# Mutations in a nanobody directed at PilT

A tryptophan on a helix marks this site on the bacterial twitching motility protein PilT, where leucines lie alongside acidic residues. All structures and effects on binding described here are computed rather than measured in a laboratory.

Target sequence: MLLLDTHVLVWLDEGSHRLGANALQAIIESLPAGQLGVATISFWEIAMLIEKNRLTMQTALDVWRSDLLQAGLVEFPLQGTTALRAGQLQMFHGDPADRIIVATAIENGATLVTADEKILSWVPLQQKIDARL

Starting nanobody: AVQLQASGGGFVQPGGSLRLSCAASGFTTGLTRDGWFRQAPGKEREFVSSILSNSDITNYADSVKGRFTISRDNSKNTVYLQMNSLRAEDTATYYCAKADGLAFYTRNLYWGQGTQVTVSS

Co-folded model of the target and the binder:
């Protein structure tokens, strides 16, 4: 099971070369088994980027999300236990969305695909893939 | 550049069947999503079906579920739409589309020219 960080979802959707070949291969292998997911908070992050004019999308965000789910992307909802874990992560200095994404990966035993160095360097998360490689 | 050509349209009586083909040429990148849309005269183009590359994950509009089947032949770089139990309301120009990535409504969407399907008694 792979969980995509928000920027990795955007890179995958755009076909960005910033997504490394190793990460892309892992994503391709996970999708047919229904083993590729995203945390609900990632859609909130994307909505905020659009509101702040830091991301442009030609399609309504709700339509875009629906298309991704129809294509086989699994969405992990934010449950109360996940929210508590996100607030209690020790020595992790990411913003609230990063904490929720990391906690989602831990709660679901998923491997987090990310290029965020704060996450990649945080030792307690052992199941992770550098999205750049 | 990617070129798409839809074919297989024609005239058929209600209850009949047709199979559409969408042949692709040009470069396609790793993960893609292929699909079919249709447009009846005076109406907007509407989604019919999609299939994700390298998987059997398919989606259908409610109006065609159970009657239409999308499939793919990777050796021919061709996507098919098997249309069974056709009805007059299925009359439309059918277009195939290919997206780089998972979603159709991204910047990397390619369209084919249409093929006409006419269902009439």

Numbering runs sequentially along each chain, without an antibody scheme. Every mutation is in the binder and is compared with the reference, the best design so far. Initially this is the starting nanobody, whose placement on PilT is uncertain.

## Round 1: serine in place of Asp100

With serine in place of Asp100 in CDR3, predicted binding holds. Neither version is placed reliably enough to assign contacts, and the reference keeps aspartate.

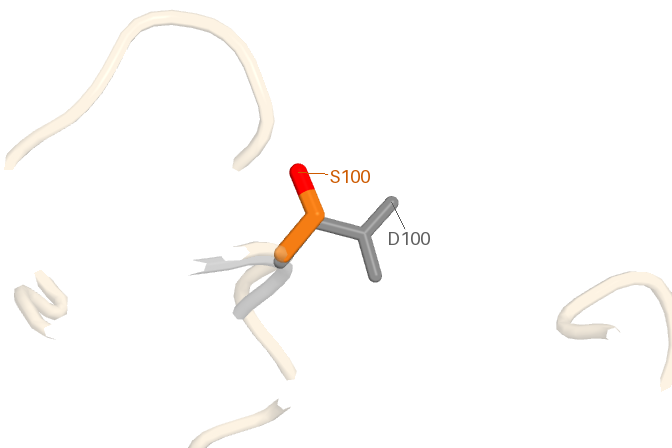
Serine (orange) in place of Asp100 (gray), with no target residue (blue elsewhere) near enough to draw. Only one of the repeated predictions is pictured each time, with dashes for its possible hydrogen bonds; some don't hold up in repeat predictions, and the text doesn't count them.

## Round 2: tyrosine in place of Leu52, glutamine in place of Ile57

As for this CDR2 pair, the nanobody ends up binding worse in the prediction. Both mutations add polar groups, but their effects cannot be separated, and neither is kept.

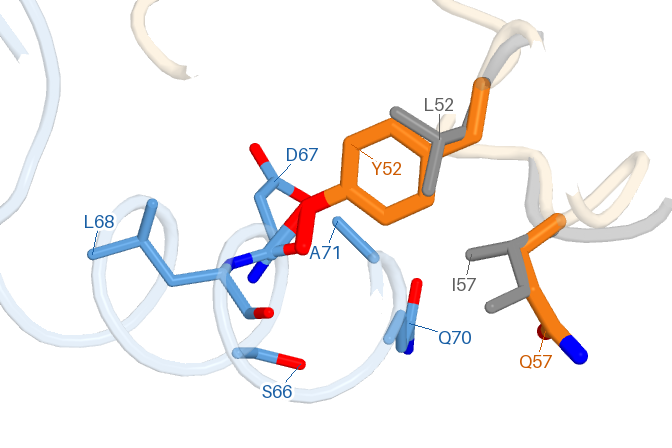
Tyr52 and Gln57 near target Asp67, Leu68 and Ala71, with the old binder superimposed on the new pose.

## Round 3: tyrosine in place of Ser55

What tyrosine in place of Ser55 produces is weaker predicted binding. It adds bulk to CDR2, but no dependable contacts explain the loss. Serine stays.

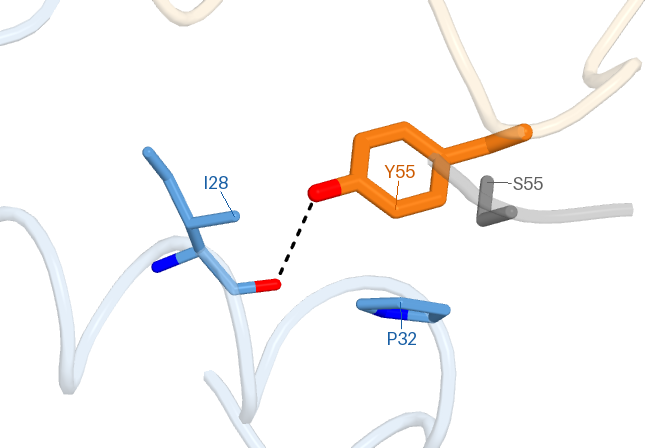
Tyrosine in place of Ser55, near target Ile28 and Pro32.

## Round 4: tryptophan in place of Leu52

Predicted affinity with tryptophan in place of Leu52 is reduced. The double ring may be hard to accommodate in CDR2, although the pose remains unresolved. Leucine stays.

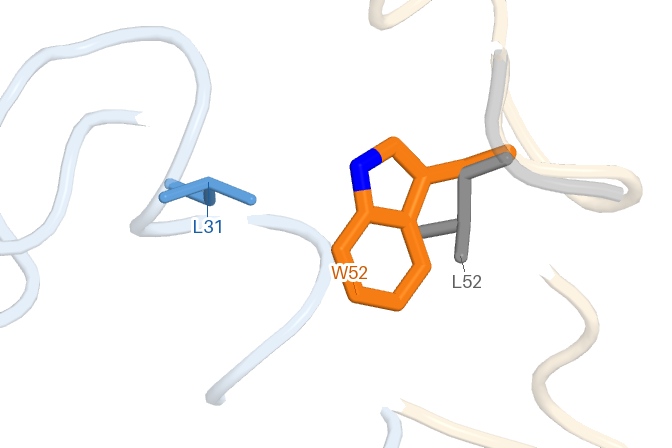
Tryptophan in place of Leu52 near target Leu31, with the old binder superimposed.

## Round 5: phenylalanine in place of Leu52

With phenylalanine in place of Leu52, modelled binding holds and the reference stands. Aromatic character alone therefore seems not to explain the earlier losses, though contacts are still uncertain.

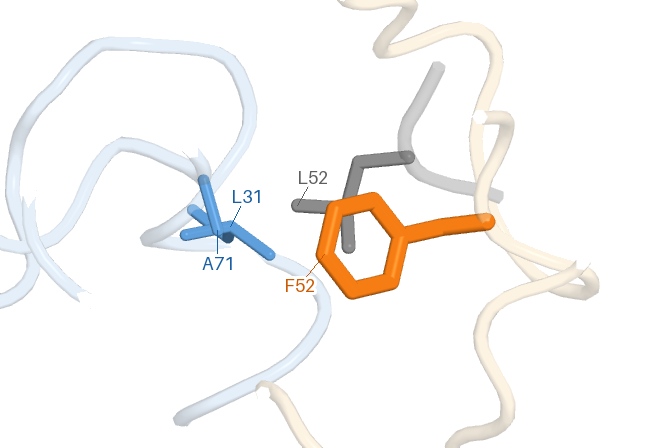
Phenylalanine in place of Leu52, near target Leu31 and Ala71.

## Round 6: arginine in place of Phe104

As for arginine in place of Phe104, the nanobody is predicted to bind worse. A charge replaces a CDR3 ring, with no trustworthy pose to show why that matters. Phenylalanine stays.

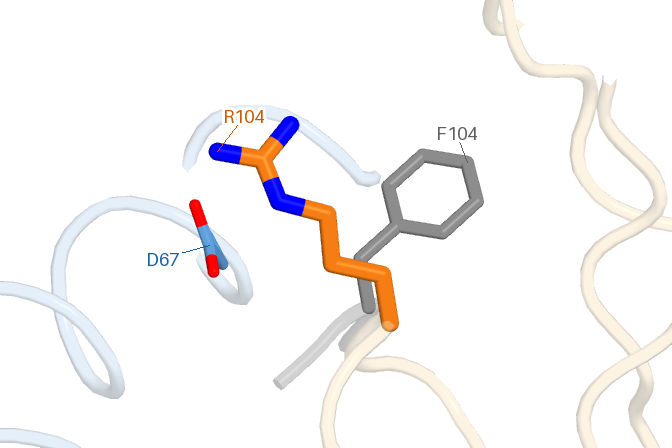
Arginine in place of Phe104, near target Asp67.

## Round 7: methionine in place of Arg33, glutamine in place of Asn59

What these mutations produce together is weaker computed binding. CDR1 loses a charge and a CDR2 amide lengthens, but neither can be singled out, and both are dropped.

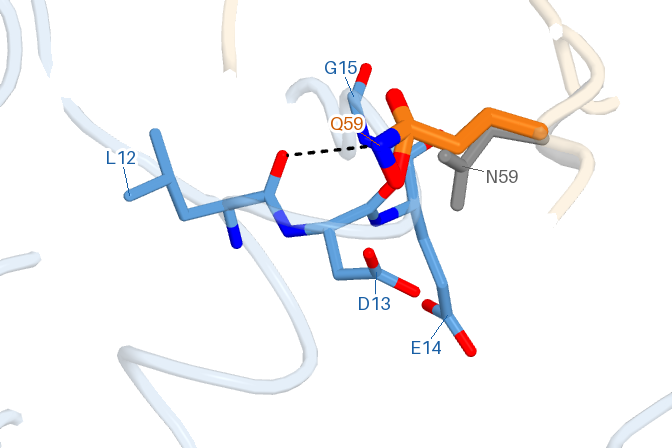
Glutamine in place of Asn59 near target Leu12 through Gly15, with the old binder superimposed.

## Round 8: phenylalanine in place of Thr29

Predicted affinity with phenylalanine in place of Thr29 is improved. The nanobody now adopts a credible pose, with this CDR1 ring against target Leu12, Gly15 and Leu24. Covering that nonpolar patch plausibly helps settle the complex. This design becomes the reference.

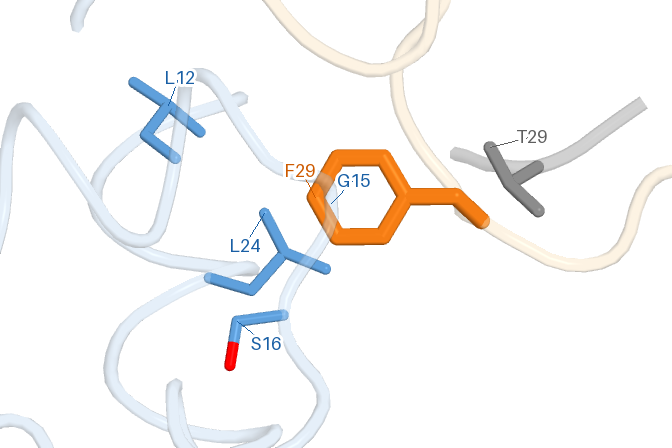
Phenylalanine in place of Thr29, near target Leu12, Gly15, Ser16 and Leu24.

## Round 9: leucine in place of Phe29

With leucine in place of Phe29, predicted binding worsens. The ring's packing gives way to an uncertain pose, suggesting that hydrophobicity alone is insufficient here. Phenylalanine stays.

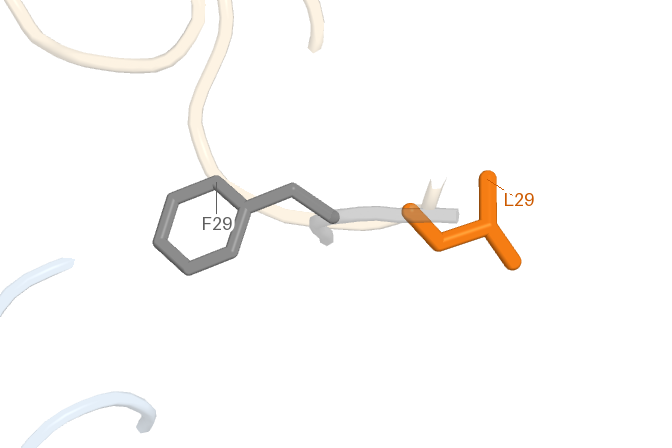
Leucine in place of Phe29, with the old binder superimposed and no target residue near enough to draw.

## Round 10: leucine in place of Arg33

As for leucine in place of Arg33, the nanobody ends up with far worse predicted binding. This CDR1 arginine forms a salt bridge with target Asp67 and a hydrogen bond to its backbone. Leucine's side chain can do neither, which probably explains why the pose becomes unreliable. Arginine stays.

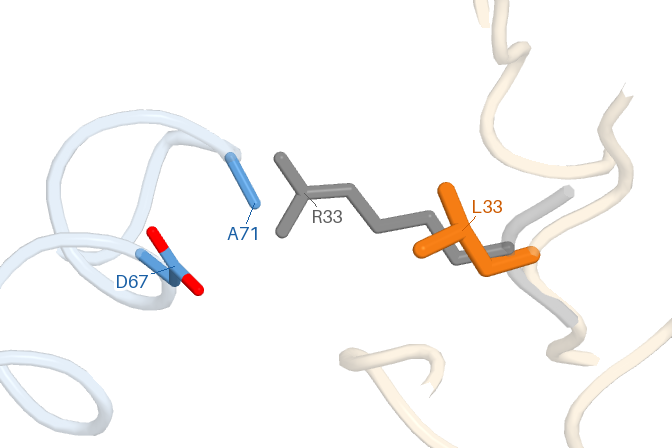
Leucine in place of Arg33, near target Asp67 and Ala71.

## Round 11: phenylalanine in place of Leu102

What phenylalanine in place of Leu102 produces is weaker modelled binding. The CDR3 leucine nestles among target Leu12, Leu31, Leu68 and Ala71, whereas the mutant has no settled placement. A larger, rigid ring may fit this hydrophobic cluster poorly. Leucine stays.

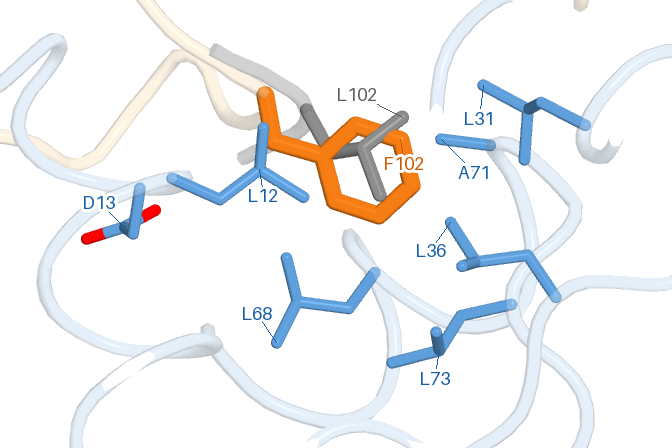
Phenylalanine in place of Leu102, near target Leu12, Leu31, Leu68 and Ala71.

## Round 12: glutamate in place of Gly30, isoleucine in place of Leu52

Computed affinity after these two mutations is improved. In CDR1, Gly30 only grazes target Leu24 and Ile28, while glutamate rests against Ile28, presumably through its methylene groups. In CDR2, position 52 shifts its packing from target Leu31 to Ala71.

Elsewhere, binder Arg33 loses its hydrogen bond to the target backbone, and binder Leu102 and Ala103 lose packing against target Leu68. Both mutations enter the reference, with neither credited alone.

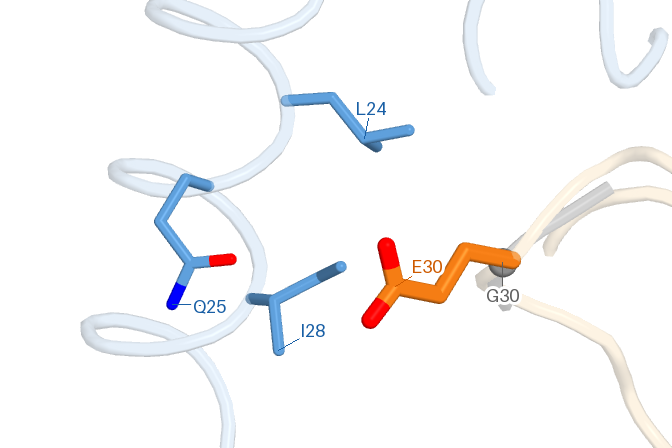
Glutamate in place of Gly30, near target Leu24, Gln25 and Ile28.

## Round 13: tyrosine in place of Leu31, histidine in place of Phe104

With this pair, predicted binding worsens sharply. In the reference, binder Leu31 in CDR1 lies against target Ile28 and Leu31, while the backbone of binder Phe104 hydrogen-bonds to target Asp67. The mutant cannot be placed with confidence. Tyrosine might crowd the nonpolar contact, or histidine might unsettle CDR3. Neither is kept.

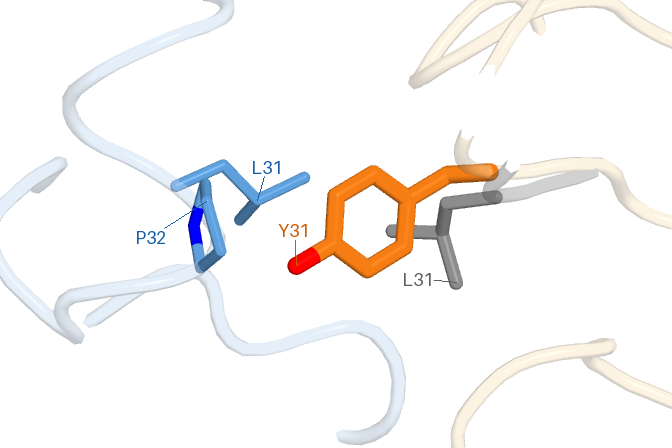
Tyrosine in place of binder Leu31 near target Leu31 and Pro32, with the old binder superimposed.

## Round 14: glutamate in place of Asp100

As for glutamate in place of Asp100, the nanobody is expected to bind better. Aspartate merely brushes target Asp13, Glu14 and Gly15, and glutamate adds only a glancing contact with Leu12, so local contacts explain little.

The benefit may be indirect: binder Arg33 regains its hydrogen bond to the backbone of target Asp67, and both it and binder Leu102 gain packing against target Ala71. Glutamate is carried forward.

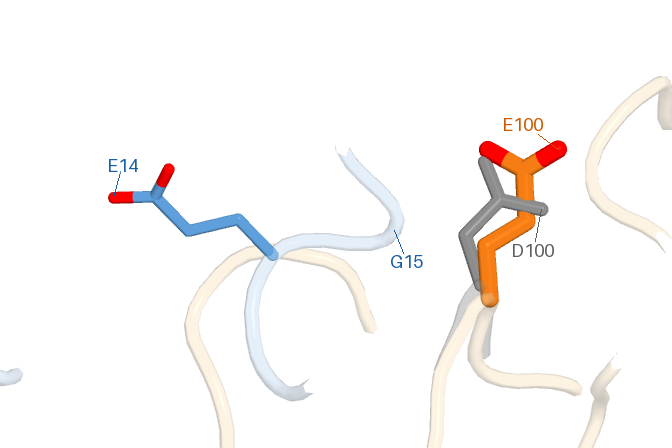
Glutamate in place of Asp100, near target Glu14 and Gly15.

## Round 15: threonine in place of Ala103

What threonine in place of Ala103 produces is tighter predicted binding. In the current reference, this CDR3 alanine contacts target Leu68. Threonine fits against target Asp13, Trp64, Asp67 and Leu68, and hydrogen-bonds to Asp13 through both backbone and side chain. Its hydroxyl and methyl groups appear well suited to a spot where acidic and nonpolar residues meet.

Binder Leu102 gains a backbone hydrogen bond to target Asp13 but loses packing against target Leu31, and binder Arg107 gains a hydrogen bond to target Thr56. Threonine joins the reference.

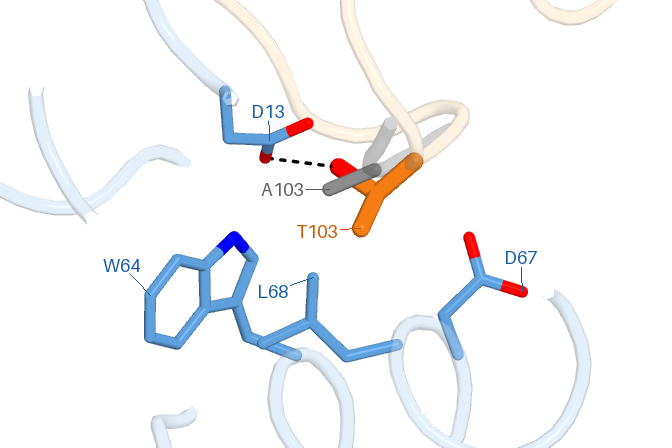
Threonine in place of Ala103, near target Asp13, Trp64, Asp67 and Leu68.

## Round 16: threonine in place of Ser55

Predicted affinity with threonine in place of Ser55 is essentially unchanged. Either CDR2 residue leans on target Pro32, so the extra methyl apparently adds little. Serine stays.

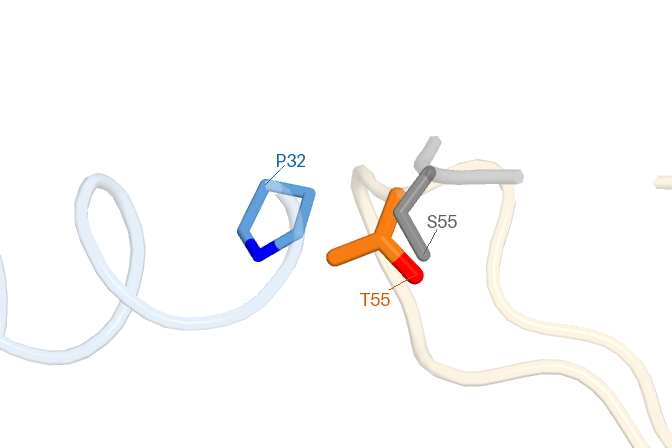
Threonine in place of Ser55, near target Pro32.

## Round 17: glutamate in place of Phe29

With glutamate in place of Phe29, modelled binding holds. Packing against target Leu12, Gly15 and Leu24 gives way to a faint contact with target His17, so the contacts do not explain this tolerance. Interactions acquired since round 9 may make the ring dispensable. The reference keeps phenylalanine.

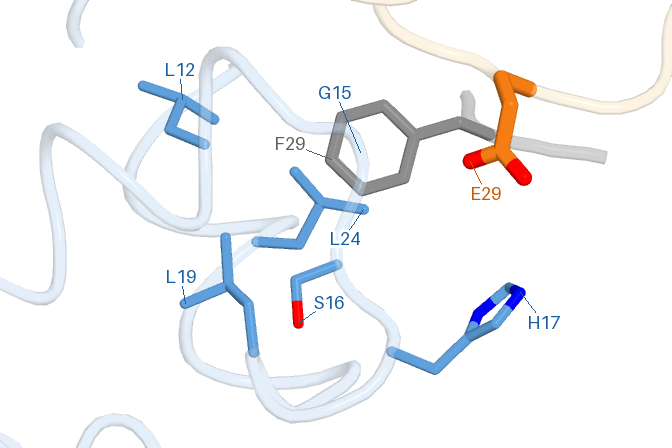
Glutamate in place of Phe29, near target Leu12, Gly15, His17 and Leu24.

## The resulting design and what PilT favors

The best design carries Phe29, Glu30, Ile52, Glu100 and Thr103. Its predicted binding is far better than that of the starting nanobody, and its interface is modelled with moderate confidence.

Final nanobody: AVQLQASGGGFVQPGGSLRLSCAASGFTFELTRDGWFRQAPGKEREFVSSIISNSDITNYADSVKGRFTISRDNSKNTVYLQMNSLRAEDTATYYCAKAEGLTFYTRNLYWGQGTQVTVSS

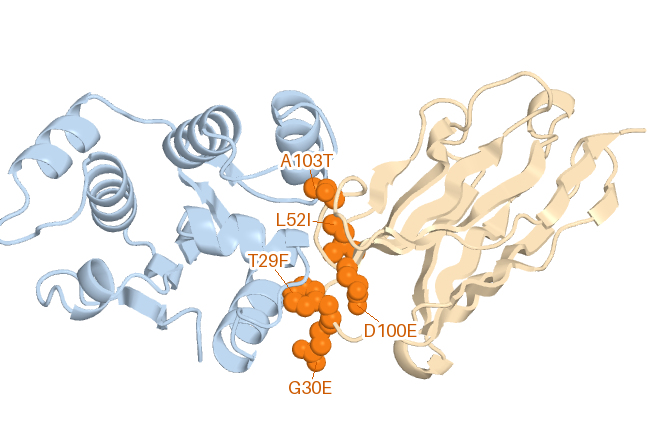
The final complex, with the target pale blue, the binder pale orange and side chains that differ from the start as orange spheres.

The predictions favor a binder that covers the site's hydrophobic helical surfaces while bonding to target Asp13 and Asp67. In CDR3, that means leucine at 102 for the nonpolar cluster and a small hydroxyl-bearing threonine at 103, beside target Trp64. Binder Phe104 through Asn108 extend this surface with packing and hydrogen bonds, and glutamate is preferred at 100, perhaps indirectly.

In CDR1, the predictions favor arginine at 33 to pair with target Asp67, while binder Leu31 covers target Leu12 and Ile28. Phenylalanine at 29 outperforms threonine and leucine, although glutamate matches it in the later interface. In CDR2, Ile52 and Ile57 supply aliphatic packing around target Ala71, and serine or threonine serves at 55.

The predictions disfavor removing the charge at binder position 33, or introducing phenylalanine at 102, tryptophan at 52, tyrosine at 55 or arginine at 104. The last three come from uncertain poses, so their structural causes remain open.